Biochemist: A phenylalanine on a helix stands out among the lysines and arginines of this site on bacterial translation initiation factor IF-3.

The target sequence is: MPQPKDRINHAIREKEVRLIDEGGDHVGVVSIQDALKRAEEAGLDLVEVSSASRPYVCRVMDYGNYKYEQAKKQKEAKKKQHTTDLKEVKLRPRISGHDYDFKLRHAKKFILAGDKVKFVVMFRGRERSHTEFGYELLEKVQEELKDLIKVDSKPSAEGRNLIMVLSPDPAGVKAEKARLEKERQRMEQEEEAEVESEVESEVESEVESEVESEVESEVED

The starting minibinder, 89 residues long, is: SELTLQEVKEDYEDALNFVEYFLDNLEDDVRRESYGEAMEELQEFKEEFEEYAERHGGNKEAQEYISIIESLMEYLEKLFEKAERLAAQ

A model of the two together, with the target as the first chain:
Amino acid sequence: MPQPKDRINHAIREKEVRLIDEGGDHVGVVSIQDALKRAEEAGLDLVEVSSASRPYVCRVMDYGNYKYEQAKKQKEAKKKQHTTDLKEVKLRPRISGHDYDFKLRHAKKFILAGDKVKFVVMFRGRERSHTEFGYELLEKVQEELKDLIKVDSKPSAEGRNLIMVLSPDPAGVKAEKARLEKERQRMEQEEEAEVESEVESEVESEVESEVESEVESEVED
Amino acid sequence: SELTLQEVKEDYEDALNFVEYFLDNLEDDVRRESYGEAMEELQEFKEEFEEYAERHGGNKEAQEYISIIESLMEYLEKLFEKAERLAAQ
């Protein structure tokens, strides 16, 4: 049965596993039922961490937290290295306008970071007889990103997918980064000025109140 | 023509790439869109396996895929909600 890369909980199809508990202690070889029970009692997940040899190794952990932290660490590590990479953006031929815009923004971020982007239009079932939708989609992508990219590989069929590779155009990327930095700085200055104006208004109100109080005291007689 | 069970299974295997992308980017701001996309793909394939099973007298293998997809969708929702809580901290 095809499943996500990580096998978790009931997706594990072994009768016995080598179990590592939530504290990292090696429990030994146990039945899959006992392993699942332990994970459930701990409020955690049973995750297959090695299938190099039987019995497969499984660990009790909070998988959601693990993947979240893994994604965070990978993102931070890539920022520090600033290495050129080939990023993949997957599209359906009949993608909604909302999903298209989001995918395009993501692709633009990759291009601005200096990465090449491989667009993969994934046809399935009856869509395979309508490849024109994929070509139209990729033409639209090229037009919208035209000032930022060079076409490394024109749209071409590869199996049941349509593949296009775009690379950053150095001059276009430099110009766009400069424009975005100016816009960011302008927005920060506008926010600072707005805060300063609010503080000045509050101070003036408090000072005016104090002056009125003093004047009343002096007039008493 | 109609798709064979093997062709539906192969298309489903490719669709798991959307699930993997969501899982790999749980922290990233693409989380919501990738979640929606993964869930849409899984729902569509659940329906394709249901249609196949209906046409072929409740095919056992197609029923197994339906069950796996339902379990996966449930788990992805749990992961999405967890990631949303973590991102809000």
């Amino acid at each position: 049965m095809p499943q996500p890369k990580d096998r978790i909980n009931h997706a594990i199809r072994e009768k016995e596993v080598r179990l590592i508990d939530e504290g990292g202690d090696h429990v030994g070889v146990v039945s899959i039922q006992d392993a699942l029970k332990r994970a459930e009692e701990a409020g955690l997940d049973l995750v297959e961490v090695s299938s190099a040899s039987r019995p497969y190794v499984c660990r009790v952990m909070d998988y959601g937290n693990y993947k979240y932290e893994q994604a965070k660490k990978q993102k931070e590590a890539k920022k520090k290295q600033h290495t050129t990479d080939l990023k993949e953006v997957k599209l359906r031929p009949r993608i909604s306008g909302h999903d298209y815009d989001f995918k395009l923004r993501h692709a633009k971020k990759f291009i601005l970071a200096g990465d090449k982007v491989k667009f993969v239009v994934m046809f399935r079932g009856r869509e395979r007889s309508h490849t024109e939708f994929g070509y139209e989609l990729l033409e639209k992508v090229q037009e919208e990103l035209k000032d930022l990219i060079k076409v490394d590989s024109k749209p071409s069929a590869e199996g049941r997918n349509l593949i296009m590779v775009l690379s950053p155009d150095p001059a276009g990327v430099k110009a766009e980064k400069a424009r975005l930095e100016k816009e960011r700085q302008r927005m920060e200055q506008e926010e600072e000025a707005e805060v300063e104006s609010e503080v000045e208004s509050e101070v003036e109100s408090e000072v005016e109140s104090e002056v009125e109080s003093e004047v009343e005291s002096e007039v008493e007689d | 023509s109609e798709l064979t069970l093997q062709e539906v299974k192969e298309d489903y295997e490719d669709a798991l790439n959307f699930v993997e992308y969501f899982l790999d980017n749980l922290e990233d701001d693409v989380r919501r869109e990738s979640y929606g996309e993964a869930m849409e793909e899984l729902q569509e394939f659940k329906e394709e396996f249901e249609e196949y099973a209906e046409r072929h007298g409740g095919n056992k293998e197609a029923q197994e895929y339906i069950s796996i997809i339902e379990s996966l969708m449930e788990y992805l929702e749990k992961l999405f909600e967890k990631a949303e809580r973590l991102a809000a901290q």

Structural biologist: Every structure and outcome here is computed, with no experimental check. Each step is compared with the reference, the best design so far.

Biochemist: What do the binder substitutions E20K and E27L do?

Structural biologist: Predicted affinity decreases. They remove acids from helix 1 and the following loop, but neither design docks reliably, so contacts cannot explain it.

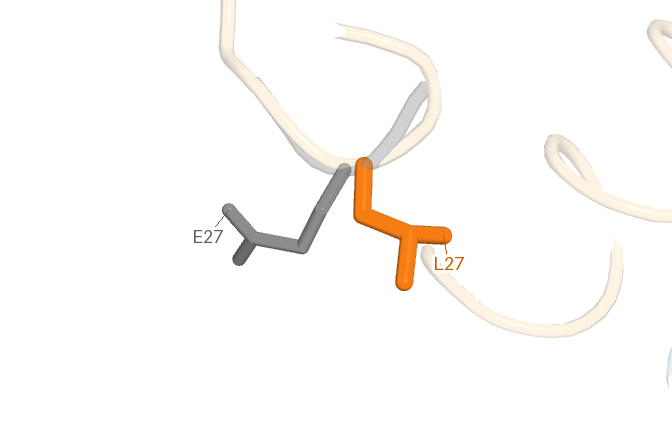
E27L, with the old binder laid onto the new pose: old side chain gray, new orange, and no target residues (otherwise blue) near enough to draw. These views use one predicted model apiece and draw its polar contacts as dashes; the text goes by what most predictions agree on, which may be fewer bonds.

Biochemist: And D24E with D29E?

Structural biologist: The calculation disfavors them. These acids, in helices 1 and 2, lengthen without changing charge, and there is still no dependable pose to interpret.

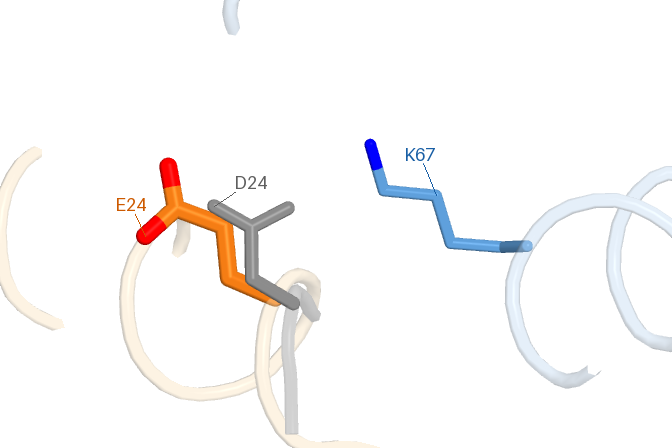
D24E beside target Lys67.

Biochemist: What about K82M, in helix 3?

Structural biologist: It is also disfavored. A hydrophobic side chain replaces a positive one, but the binder's placement remains uncertain.

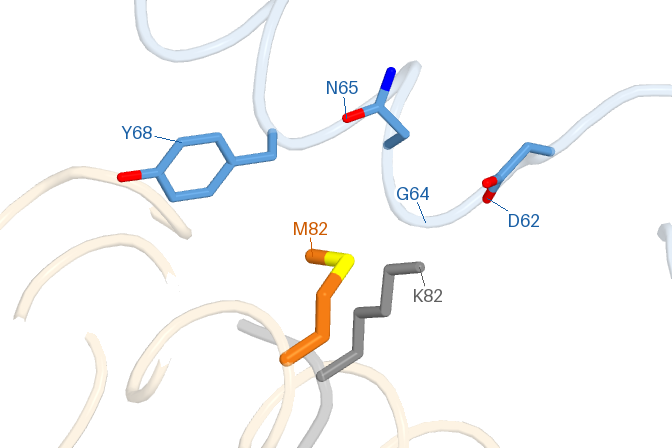
K82M with target Asp62, Gly64, Asn65 and Tyr68.

Biochemist: How do Y21D and E33H fare?

Structural biologist: Predicted affinity increases, and this becomes the reference. A well-defined pose appears: Asp21 in helix 1 forms a salt bridge with target Lys90, while His33 in helix 2 hydrogen-bonds to target Asp99 and rests against Phe102. Better charge matching plausibly helps at both places, though neither substitution is isolated.

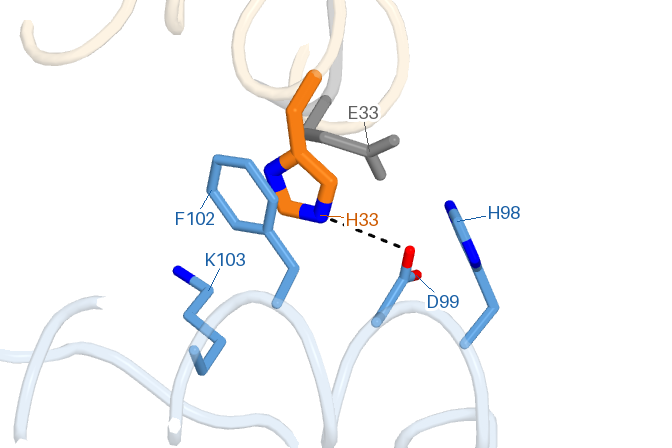
E33H with target His98, Asp99, Phe102 and Lys103.

Biochemist: Then E41I with E64W?

Structural biologist: Predicted affinity is about level, so the reference stays. Ile41 in helix 2 gives up salt bridges to target Arg92 and Arg124, while Trp64 in helix 3 newly leans on target Arg13. Loss and gain may cancel.

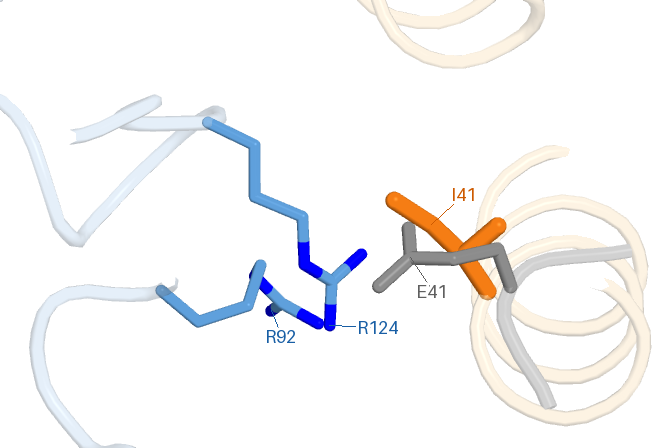
E41I with target Arg92 and Arg124.

Biochemist: What does F45T do in helix 2?

Structural biologist: Predicted affinity increases greatly, and Thr45 is carried forward. Phe45 lay against target Arg124, which threonine only grazes here. Removing the bulky ring may let that arginine settle among the binder's acids. Elsewhere, binder Glu7 replaces Asp11 as the partner of target Arg128.

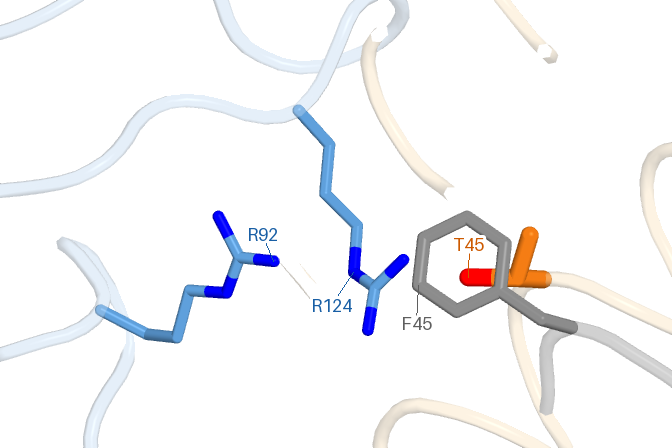
F45T with target Arg92 and Arg124.

Biochemist: And H33E together with K82E?

Structural biologist: The pair is disfavored. Glu33 still touches target Phe102 but loses the hydrogen bond to Asp99. Position 82 goes from a salt bridge with target Asp62 to a like charge beside it. Either acid could be meeting repulsion.

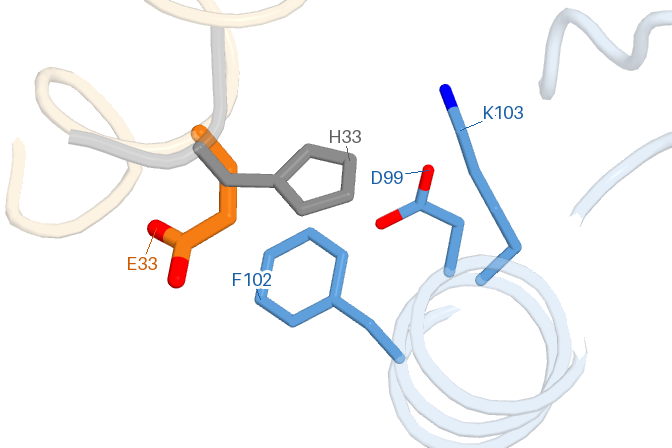
H33E with target Asp99, Phe102 and Lys103.

Biochemist: What follows from E27K and E41K?

Structural biologist: Predicted affinity decreases sharply, and the pose becomes unreliable. Binder Glu27 had paired with target Lys75, and Glu41 with Arg92 and Arg124. Lysines are probably repelled by these basic patches, though their separate effects are unknown.

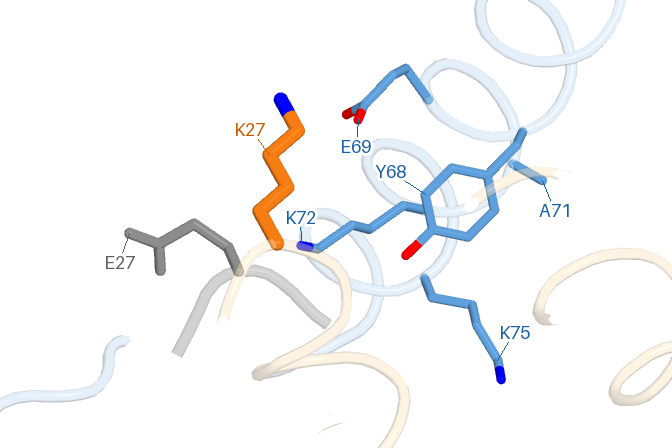
E27K with target Tyr68, Ala71, Lys72 and Lys75.

Biochemist: How about D11A with E27I?

Structural biologist: The calculation strongly disfavors them. Asp11 in helix 1 had a salt bridge to target Arg160 and a hydrogen bond to the Gly125 backbone, while Glu27 lay along the target helix bearing Lys75. Neither nonpolar replacement holds a contact, and the binder shifts, suggesting that one or both acids anchor it.

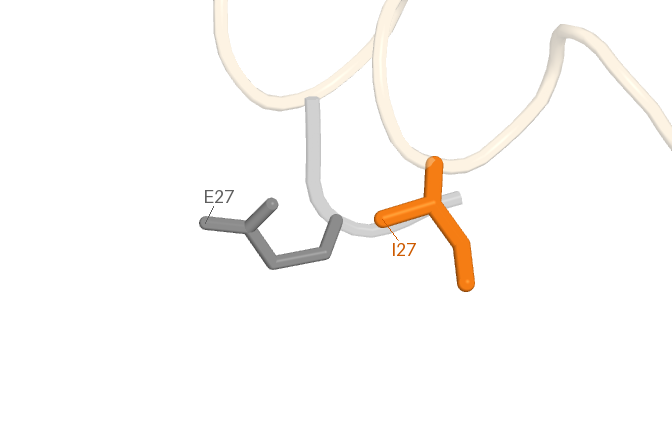
E27I, with the old binder laid onto the new pose and no target residue close enough to draw.

Biochemist: And D24T plus Y65Q?

Structural biologist: Predicted affinity hardly changes, and neither is kept. Thr24 loses the salt bridge to target Lys67, and Gln65 in helix 3 loses the tyrosine's contact with target Met1 and Pro2. New contacts, including binder Leu23 against Lys67, may compensate.

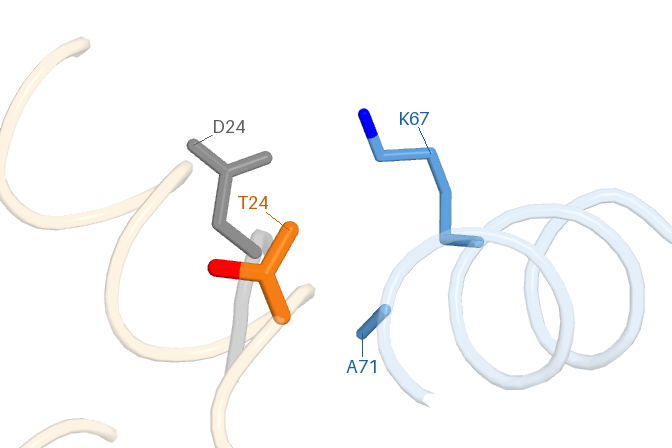
D24T with target Lys67 and Ala71.

Biochemist: What happens with D14V and N25A?

Structural biologist: They are favored, and both enter the reference. Asp14 in helix 1 touched target Met122 and paired with Arg160, whereas valine merely brushes them. Loop position 25 has no lasting contact either way. The pose shifts, bringing binder Glu13 to target Arg13 and binder Asn17 to Lys90 and Met122, so the benefit may be indirect.

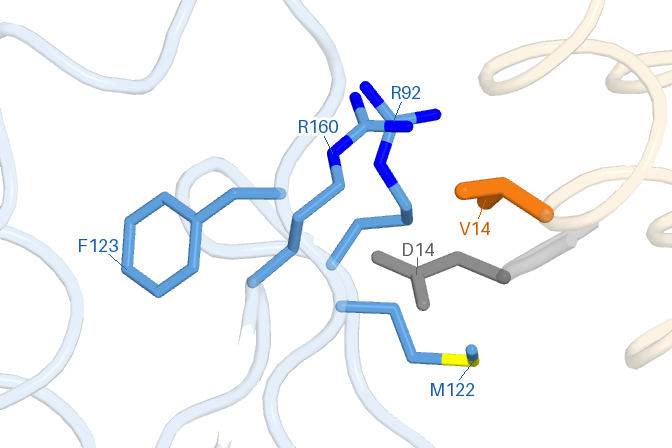
D14V with target Arg92, Met122, Phe123 and Arg160.

Biochemist: What of E48P with Y75E?

Structural biologist: Predicted affinity decreases. Pro48 loses a salt bridge to target Arg124 and may distort helix 2. In helix 3, Tyr75 had hydrogen-bonded to target Asp45; glutamate bonds to Asn9 instead and puts negative charge near Asp45. Either substitution could be responsible.

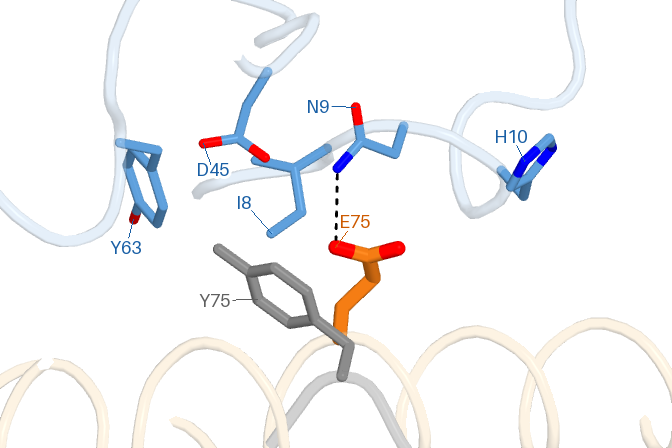
Y75E with target Ile8, Asn9 and Asp45.

Biochemist: And L16H, in helix 1?

Structural biologist: The calculation is essentially indifferent, so Leu16 stays. Histidine sits against target Arg7, which leucine scarcely reached, but binder Asn17 loses its packing against Lys90, perhaps offsetting that.

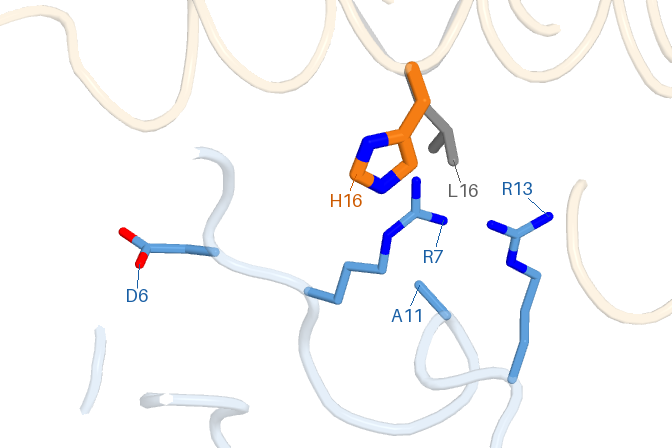
L16H with target Asp6, Arg7, Ala11 and Arg13.

Biochemist: How does D29F fare?

Structural biologist: Predicted affinity decreases steeply. Asp29 lay against target Phe102 and hydrogen-bonded to His106. Phenylalanine finds no stable partner, and the binder moves, breaking the salt bridge from its Asp11 to target Arg124. A short hydrogen-bond acceptor seems to suit this spot better than a ring.

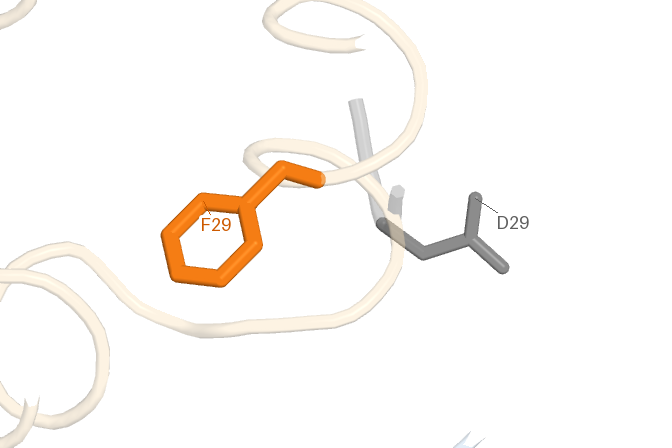
D29F, with the old binder laid onto the new pose and no target residue within drawing range.

Biochemist: What about E41N?

Structural biologist: Predicted affinity holds roughly steady, and the reference keeps Glu41. Asparagine trades salt bridges with target Arg92 and Arg124 for a hydrogen bond to Arg92, while binder Glu20 gains contacts near the target's amino terminus. The charge at 41 appears dispensable.

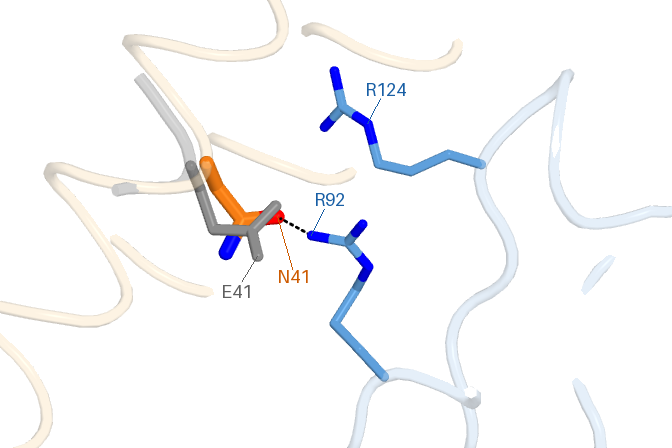
E41N with target Arg92 and Arg124.

Biochemist: And T45D with E48Y?

Structural biologist: They are disfavored. Asp45 turns threonine's hydrogen bond to target Arg124 into a salt bridge, but Tyr48 gives up the glutamate's bridge to that arginine, and binder Asp11 loses its own. The new ion pair apparently cannot make up for the disturbed network.

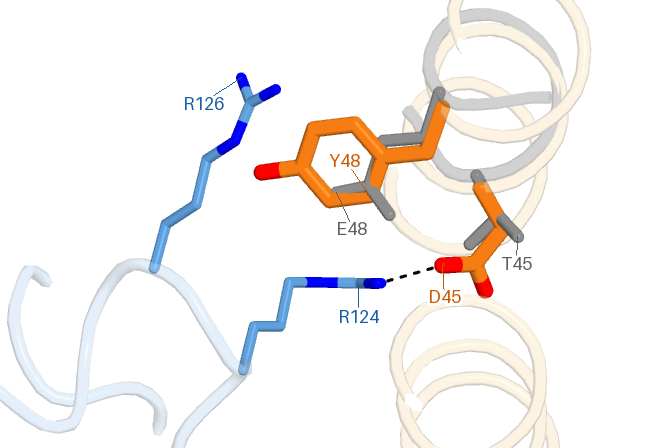
E48Y and T45D with target Arg124 and Arg126.

Biochemist: What does H33N do?

Structural biologist: It leaves predicted affinity about the same, and His33 stays. Asparagine preserves the hydrogen bond to target Asp99 and the contact with Phe102, which suggests that a ring is unnecessary here.

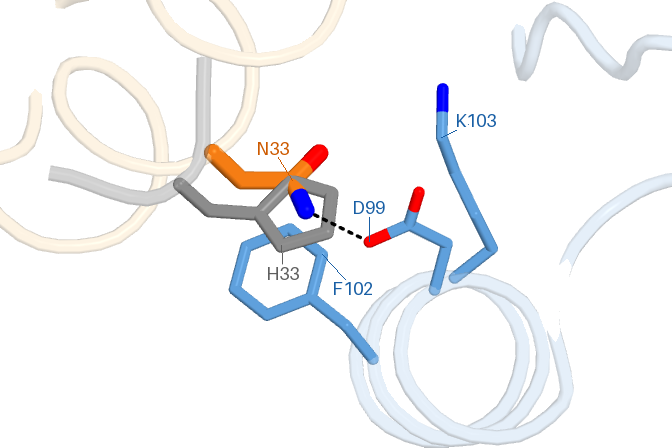
H33N with target Asp99, Phe102 and Lys103.

Biochemist: Which design comes out best overall?

Structural biologist: The one carrying D14V, Y21D, N25A, E33H and F45T, with predicted affinity far above the start.

Its sequence is: SELTLQEVKEDYEVALNFVEDFLDALEDDVRRHSYGEAMEELQETKEEFEEYAERHGGNKEAQEYISIIESLMEYLEKLFEKAERLAAQ

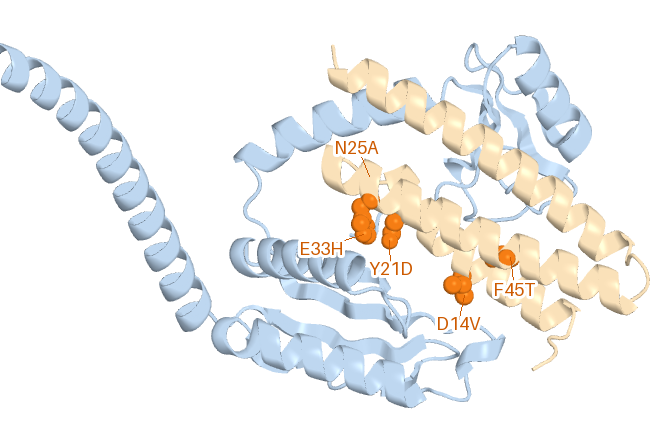
The whole final complex, target pale blue and binder pale orange, with side chains that differ from the start as orange spheres.

Biochemist: So what does this target want from a binder?

Structural biologist: The predictions favor acids facing its basic residues: binder Asp11, Glu44 and Glu48 around target Arg124, Asp21 at Lys90, and Glu27 near a lysine, Lys109 in the final pose. Beside Arg124, they prefer small, polar threonine to phenylalanine at binder position 45, the clearest gain from a single substitution. Position 41 tolerates neutral asparagine.

Around target Phe102, they favor polar side chains that both pack and hydrogen-bond: aspartate at binder position 29, and histidine or asparagine at 33. The target's own acids, Asp45 and Asp62, are met by binder Tyr75 and Lys82.

They disfavor phenylalanine at 29 or 45. On the less certain evidence of paired substitutions, they also argue against lysines at 27 and 41, acids at 33, 75 and 82, and removing the acids at 11, 27 and 48. Although the site is largely basic, the favored designs match charge patch by patch.